Student: The target is a (deoxy)nucleoside triphosphate pyrophosphohydrolase from Kallipyga.

Target sequence: MVIDVVVAVFCDRPERPGRIFGTEKGYGPYKGYWEFPGGKVKPGESPEEALRREIREELDVDMEILGLYRKAVHDYPEYRVKLSLYWARPLGEMTLVEAGQGRWLTGEELDPSAWLEGTRPIIEELKEVMGKDSISPDSPLGENADPLQKH

Starting minibinder: SLEPEIEDVESDDEEDNEVWEVILAIARRFQPEYLENRDEDGGRFALVRASYKGRRVKFRVPLSEYERVLDYLGILHKAFGVEVEVEEARLGQ

Predicted structure:
Amino acid sequence: MVIDVVVAVFCDRPERPGRIFGTEKGYGPYKGYWEFPGGKVKPGESPEEALRREIREELDVDMEILGLYRKAVHDYPEYRVKLSLYWARPLGEMTLVEAGQGRWLTGEELDPSAWLEGTRPIIEELKEVMGKDSISPDSPLGENADPLQKH
Amino acid sequence: SLEPEIEDVESDDEEDNEVWEVILAIARRFQPEYLENRDEDGGRFALVRASYKGRRVKFRVPLSEYERVLDYLGILHKAFGVEVEVEEARLGQ
């Protein structure tokens, strides 16, 4: 079985992200683990259609895809995952539909141990590409993505 | 030998059956044939329950495999809505 998964990495600017958006479930065995919002590409869907559907379901918001960040393949003995991560920008206020929390995280706030084992290499890579504490308010991609000024 | 406890239902949906067979394969691979060292992890293990469209499986994993089981089931949870419950338990309880 092969599963195509798409996730949104919401960011202020994809060329040098200062902050990205993660979600944490407030219940069950995944409580305390962070993830990117997204899900499975259904038969007949494009990756963009699937991602828009998943983001509307999870965060009740429309979005703009800014570009592909990365593709990865995870081979498990029982199935294979083809993961595509897209830089994205929310087109409005995000409302977490399920119990839990969503947060804008700096590279310093990314703790790989708070993410599931299969995702940790991607989190370590993101920490290297992210700016430490600098967000340009004049960046076209950063205009709606400095949540620390909005907290 | 310890076997997963399975509550199955019939389905004509090929995808549902394929997803379910993957869940069962995960359960069988992580379920130890024998919990040998009762003092390993203090005799503790993770009791995992996975549910998918009325189908349920319960199986035991060593605590050292707990995060890996969550990782393997996490994609199925995200992609298909497989529900996962985990609790710590001891042999003989």

Every structure and binding outcome here is computed rather than measured.

The first variant mutates the binder with p.Glu18Arg and p.Lys78Gln. Glu18 touches target Met1, while Lys78 forms a salt bridge with target Glu35 and hydrogen bonds to the target backbone at Phe36 and Gly38. Does this make a weaker binder?

Tutor: Yes, it is predicted to be weaker, so the starting design remains our reference. Arg18 still touches target Met1, but Gln78 has only a hydrogen bond to target Glu35. Losing lysine's charge and backbone bonds is the likely cost.

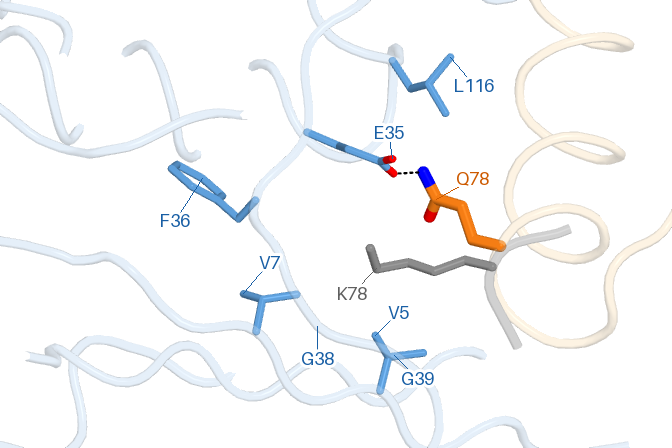
Binder p.Lys78Gln near target Glu35, Phe36 and Gly38, with the old side chain gray, the new one orange and target residues blue. Dashes in these pictures mark polar contacts in a single prediction; a bond that most other predictions lack is treated as absent in the text.

Student: Binder Tyr72 lies against target Tyr76 and Pro77, and Ala79 against target Lys40. Good or bad for binding: p.Tyr72Arg with p.Ala79Val?

Tutor: Good, by prediction, and this becomes the reference. Arg72 keeps those contacts and a backbone hydrogen bond to target Tyr79, adding a salt bridge with target Glu78. Val79 still meets target Lys40. The new charge pair plausibly helps, though the two mutations are not separated.

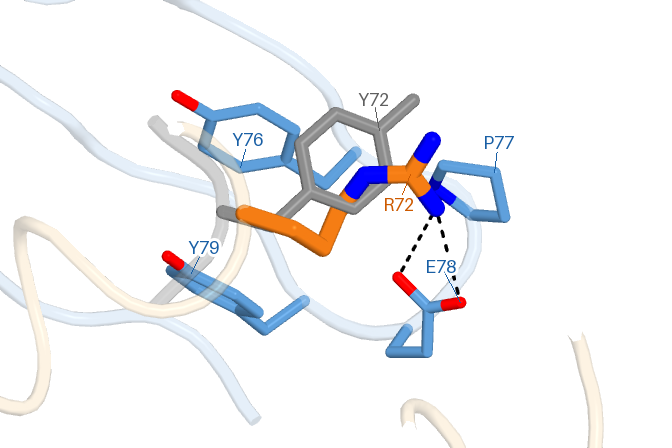
Binder p.Tyr72Arg beside target Tyr76, Pro77, Glu78 and Tyr79.

Student: Binder Glu15 now pairs with target Lys40, and Asp71 hydrogen-bonds to target Tyr76. Is binding gained or reduced with p.Glu15Arg and p.Asp71Phe?

Tutor: Predicted binding is reduced. Arg15 has no lasting contact, and Phe71 rests against target His74, Tyr76, Leu116 and Gly118. The ring's packing apparently cannot replace the lost salt bridge and hydrogen bond.

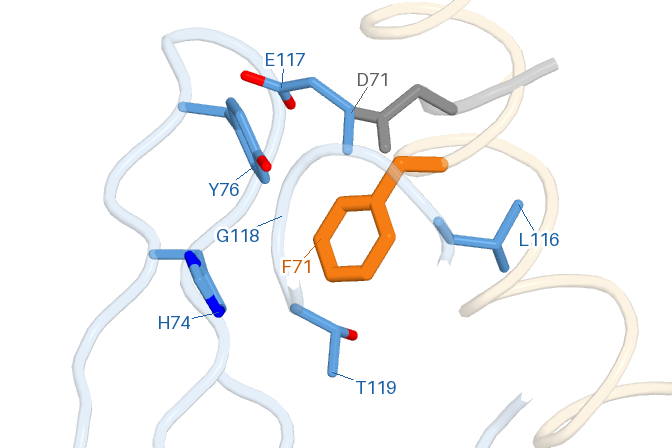
Binder p.Asp71Phe among target His74, Tyr76, Leu116 and Gly118.

Student: Binder Pro32 and Glu40 have no stable target partners, and Gly74 makes a backbone hydrogen bond to target Tyr30. Are p.Pro32Lys, p.Glu40Lys and p.Gly74Phe favourable together?

Tutor: Yes, they are predicted to be favourable, and all three join the reference. Neither lysine engages the target. Phe74 keeps the backbone bond and nestles against target Tyr30, Glu35 and Leu116. Replacing glycine may steady the second helix, as may removing proline from the first, so no single mutation earns the credit.

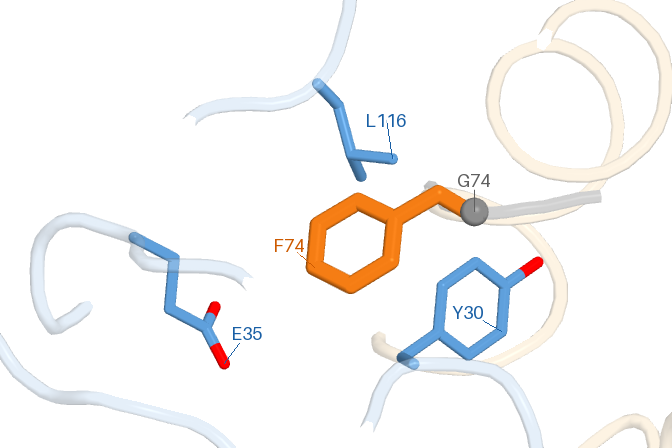
Binder p.Gly74Phe near target Tyr30, Glu35 and Leu116.

Student: Take that Phe74, along with binder Val84, which touches target Pro29. Tell me whether the variant with p.Phe74Arg and p.Val84Ile gains or loses affinity.

Tutor: Neither; computed affinity is about the same, and the reference stays. Arg74 still meets target Tyr30 and Leu116 and forms a salt bridge with target Glu35, while Ile84 also reaches target Tyr30. These added contacts bring no evident benefit.

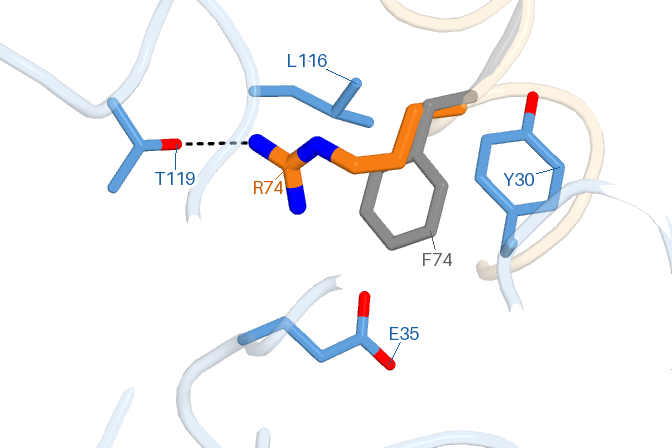
Binder p.Phe74Arg with target Tyr30, Glu35 and Leu116.

Student: Binder Glu18 rests on target Met1, and Leu73 only grazes target Tyr30. Is the version with p.Glu18Gln and p.Leu73Met a better binder than the reference?

Tutor: No, they are modelled as on par. Gln18 just brushes target Met1, and Met73 grazes target Tyr30 and Tyr79. Methionine probably preserves leucine's hydrophobic role, and close contact from position 18 seems dispensable.

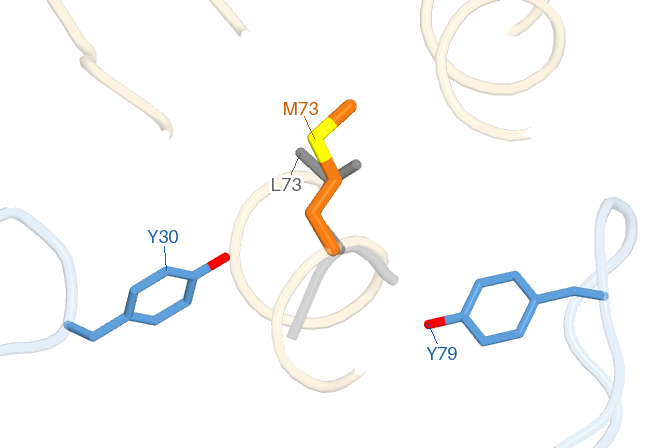
Binder p.Leu73Met near target Tyr30 and Tyr79.

Student: Binder Leu70 sits against target Pro29 and Tyr30, with a backbone hydrogen bond to the latter. Does p.Leu70Phe, with p.Glu18Arg and p.Leu73Gln at the positions just discussed, weaken binding?

Tutor: Yes, predicted binding is far weaker. Phe70 adds contact with target Tyr33 but loses the backbone bond, Arg18 stays on target Met1, and Gln73 hardly reaches the target. A polar residue at 73 might disturb the binder's own packing, but the contacts alone don't explain so large a drop.

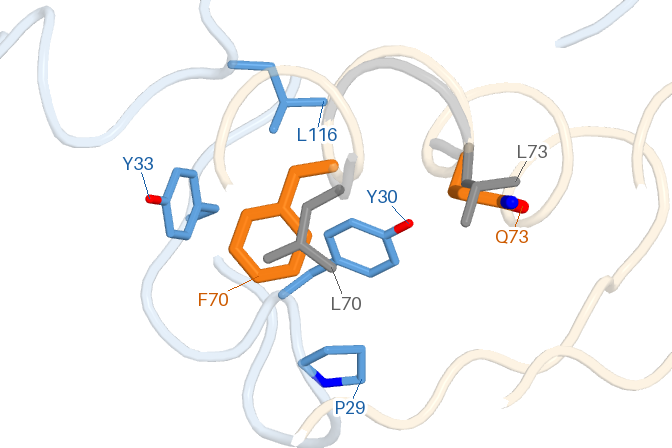
Binder p.Leu70Phe and p.Leu73Gln by target Pro29, Tyr30 and Tyr33.

Student: Binder Glu10 and Lys58 make no lasting target contact, while Phe74 meets target Tyr30, Glu35 and Leu116. Good or bad: p.Glu10Pro, p.Lys58Arg and p.Phe74Ser?

Tutor: Neither, in the prediction. Ser74 keeps the backbone bond and contact with target Tyr30 but gives up the other two partners. This suggests the aromatic ring is not essential, despite arriving in an improved variant.

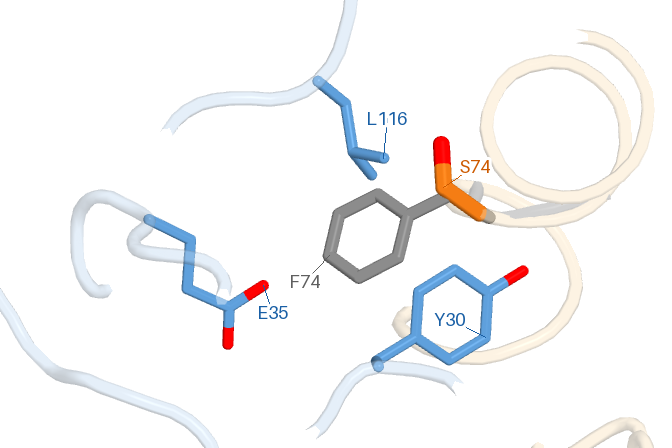
Binder p.Phe74Ser beside target Tyr30, Glu35 and Leu116.

Student: Binder Ile26 leans on target Glu78 and Tyr79. Is binding gained or reduced with p.Ile26Gln, plus p.Leu73Val and p.Phe74Tyr near target Tyr30?

Tutor: It is predicted to be greatly reduced. Tyr74 adds a hydrogen bond to target Glu35 and Val73 remains marginal, but Gln26 loses target Tyr79. Asp71 also loses its bond to target Tyr76, and Arg72 its salt bridge. Altered hydrophobic support at 26 or 73 may shift the helices, though tyrosine cannot be cleared.

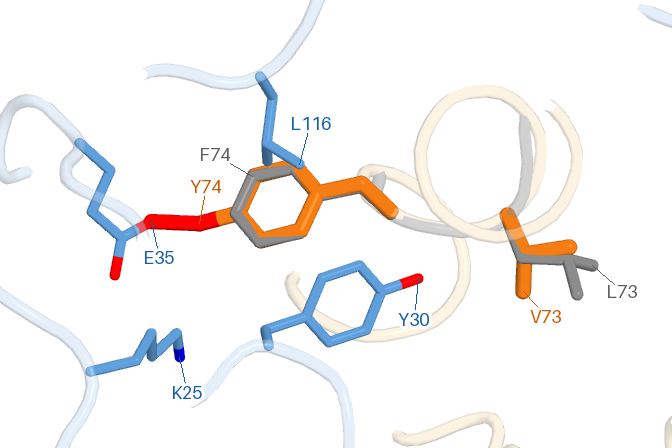
Binder p.Phe74Tyr and p.Leu73Val near target Lys25, Tyr30 and Glu35.

Student: Binder Glu18 touches target Met1, His77 target Tyr30, and Phe80 target Ile3 and Lys40. Could you say whether p.Glu18Lys, p.His77Tyr and p.Phe80His are favourable?

Tutor: They are predicted to be neutral. Lys18 skims target Met1, Tyr77 keeps target Tyr30, and His80 retains target Lys40 without Ile3. These positions appear to allow some variety.

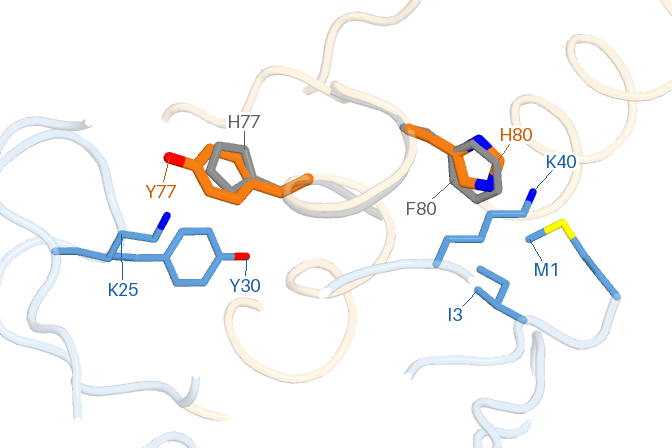
Binder p.Phe80His and p.His77Tyr with target Ile3, Tyr30 and Lys40.

Student: Binder Leu2, Glu21 and Glu33 have no consistent target partners. Tell me whether p.Leu2Asn, p.Glu21Lys and p.Glu33Ala raise or lower affinity.

Tutor: Neither; expected affinity is essentially unchanged. The replacements don't engage the target either, which probably explains it.

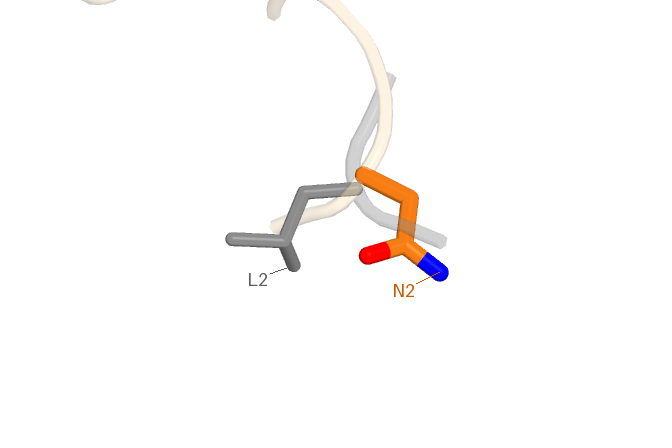
Binder p.Leu2Asn, with no target residue near enough to draw.

Student: Binder Leu70 covers target Pro29 and Tyr30, and Phe80 target Ile3 and Lys40. Does the version with p.Leu70Ile and p.Phe80Tyr bind better than the reference?

Tutor: No, the predictions put them level. Both replacements keep those partners, and Ile70 adds target Tyr33. Position 70 loses its backbone bond, and binder Glu67 loses its links to target Tyr33 and Arg120, so those polar contacts seem expendable here.

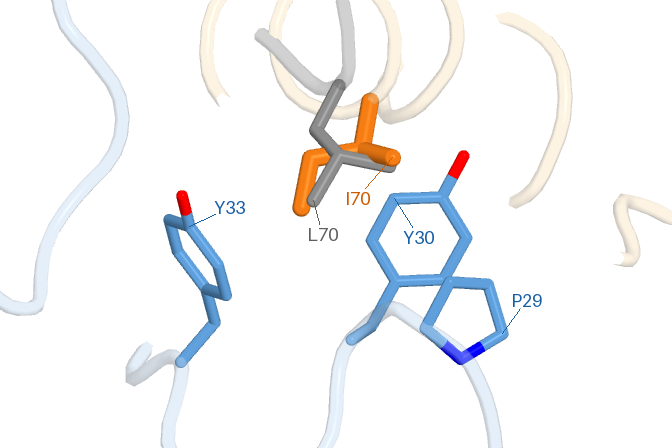
Binder p.Leu70Ile against target Pro29, Tyr30 and Tyr33.

Student: Binder Val22 touches target Met1, Glu78 and Tyr79. Binder Arg29 pairs with target Glu78, and binder Lys78 with target Glu35. Do p.Val22Leu, p.Arg29Ile and p.Lys78Glu make a weaker binder?

Tutor: Yes, weaker as modelled. Leu22 keeps its partners, but both salt bridges go. The binder's new Glu78 pairs with target Lys25, yet sits near the negative target Glu35. Both variants that replace Lys78 fare worse, suggesting this site prefers a positive charge, though neither isolates it.

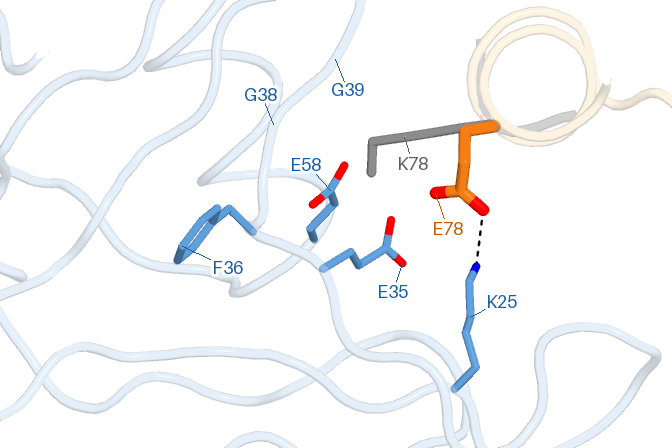
Binder p.Lys78Glu among target Lys25, Glu35 and Gly38.

Student: Binder Arg68 grazes target Glu117, Arg72 engages target Tyr76, Glu78 and Tyr79, and Leu76 rests on target Tyr79. Good or bad: p.Arg68Lys, p.Arg72Lys and p.Leu76Arg?

Tutor: Bad, by a large predicted margin. Neither lysine holds a target contact, and Arg76 only brushes target Tyr76 and Tyr79. The first helix loses contacts too. A charge in place of leucine may disrupt this hydrophobic patch, and merely keeping 72 positive does not preserve its salt bridge here.

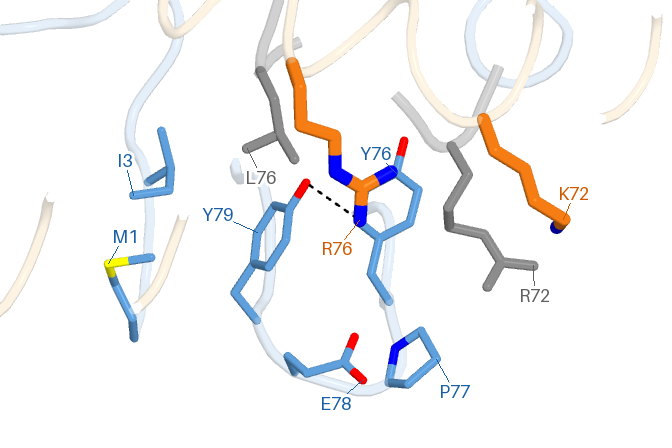
Binder p.Leu76Arg and p.Arg72Lys near target Tyr76, Glu78 and Tyr79.

Student: With binder Glu18 on target Met1 and Arg72 paired with target Glu78, is binding gained or reduced by p.Glu18Leu and p.Arg72Leu?

Tutor: Reduced, according to the prediction. Leu18 still touches target Met1. Leu72 keeps target Tyr76 and the backbone bond to target Tyr79, but cannot form a salt bridge, which again points to that charge pair as useful.

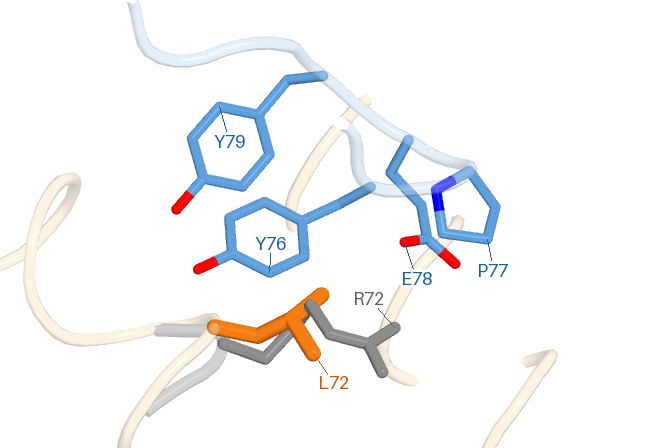
Binder p.Arg72Leu beside target Tyr76, Glu78 and Tyr79.

Student: Binder Glu18 and Val22 both touch target Met1, and Val22 and Leu76 both touch target Tyr79. Would p.Glu18Leu, p.Val22Leu and p.Leu76Arg be favourable?

Tutor: No, they are predicted to be strongly unfavourable. The binder cannot be placed reliably on the target, so there are no contacts to interpret. Both variants carrying p.Leu76Arg drop steeply, making it the main suspect, although the other two mutations also occur in poorer variants.

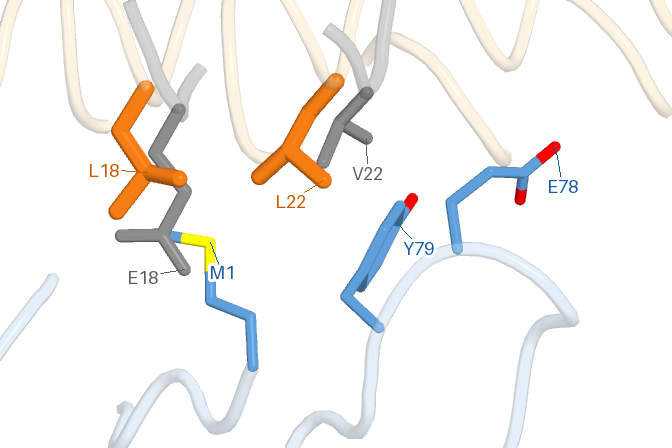
Binder p.Val22Leu and p.Glu18Leu with target Met1, Glu78 and Tyr79.

Student: Binder Ile75 contacts target Ile3 and Val81, and Val84 target Pro29. Tell me whether the variant with p.Ile75Phe and p.Val84Leu gains or loses affinity.

Tutor: Neither; modelled affinity holds about steady. Phe75 meets target Val5, His74 and Val81, and Leu84 spans target Pro29 and Tyr30. Both sites seem to accept larger hydrophobic groups without rewarding them.

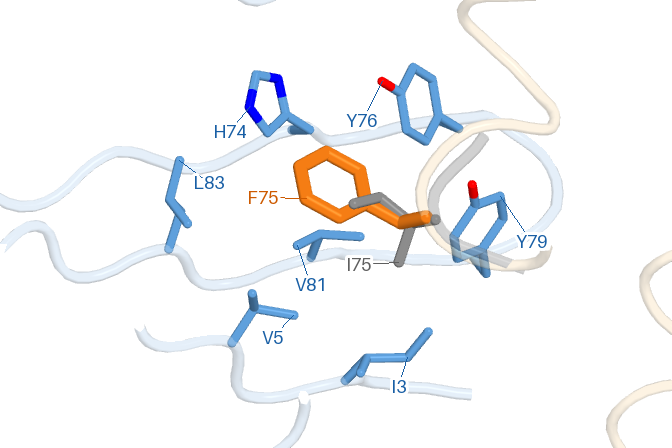
Binder p.Ile75Phe among target Ile3, Val5, His74 and Val81.

Student: Binder Glu67 bonds to target Tyr33 and Arg120, Leu70 lies on target Pro29 and Tyr30, and Ile75 on target Ile3 and Val81. Is the version with p.Glu67Met, p.Leu70Phe and p.Ile75Gln better than the reference?

Tutor: No, it is expected to be a poorer binder. Met67 merely touches target Tyr33, Phe70 lacks the backbone bond, and Gln75 lies against target Tyr79 and Val81. Similar bond losses at 67 and 70 are tolerated in the p.Leu70Ile variant, so a polar amide at 75 or the ring's bulk at 70 is the likelier cause.

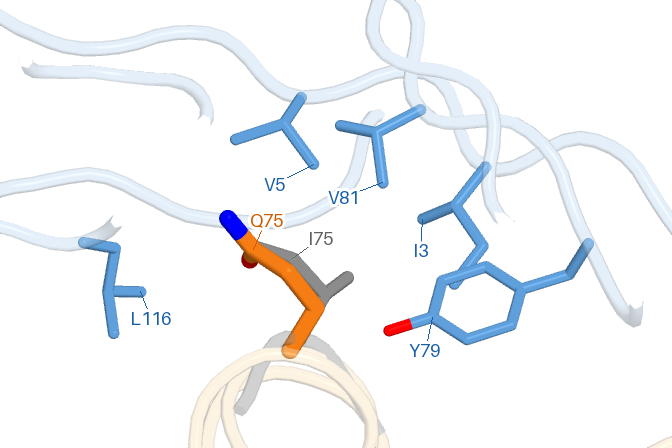
Binder p.Ile75Gln near target Ile3, Tyr79 and Val81.

Student: Which design is best overall?

Tutor: The reference carrying p.Pro32Lys, p.Glu40Lys, p.Tyr72Arg, p.Gly74Phe and p.Ala79Val. It is predicted to bind far better than the start, with a confidently modelled interface.

Final sequence: SLEPEIEDVESDDEEDNEVWEVILAIARRFQKEYLENRDKDGGRFALVRASYKGRRVKFRVPLSEYERVLDRLFILHKVFGVEVEVEEARLGQ

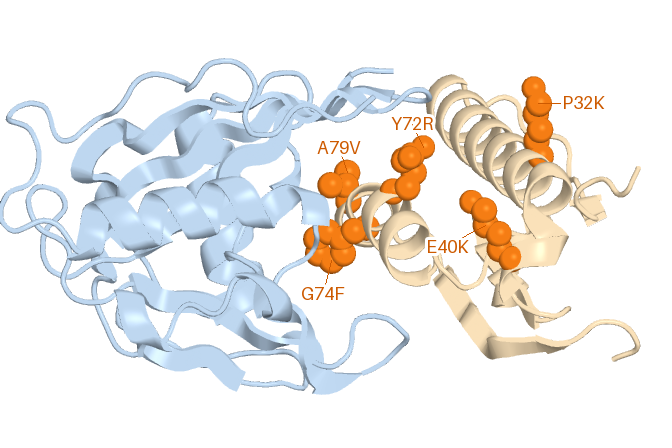
The whole final complex, with the target pale blue, the binder pale orange and side chains that differ from the start as orange spheres.

Student: What does this target want from a binder?

Tutor: Since the mutations come in groups, each preference is an inference. The binder's second helix carries most of the interface. There, the predictions favour Arg72 facing target Glu78, Lys78 facing target Glu35, and Asp71 hydrogen-bonding to target Tyr76. They also favour hydrophobic side chains: leucine or isoleucine at 70, leucine or methionine at 73, isoleucine or phenylalanine at 75, and leucine at 76 against target Tyr79. The first helix adds packing through Val22 and Ile26, and salt bridges through Glu15 and Arg29.

Binder position 74 accepts phenylalanine, arginine or serine, and 77, 80 and 84 allow some variation. The predictions argue against removing the positive charges at 72 and 78, placing phenylalanine at 70 or 71, and putting polar residues at 26, 73 or 75. Above all, they favour keeping arginine out of position 76.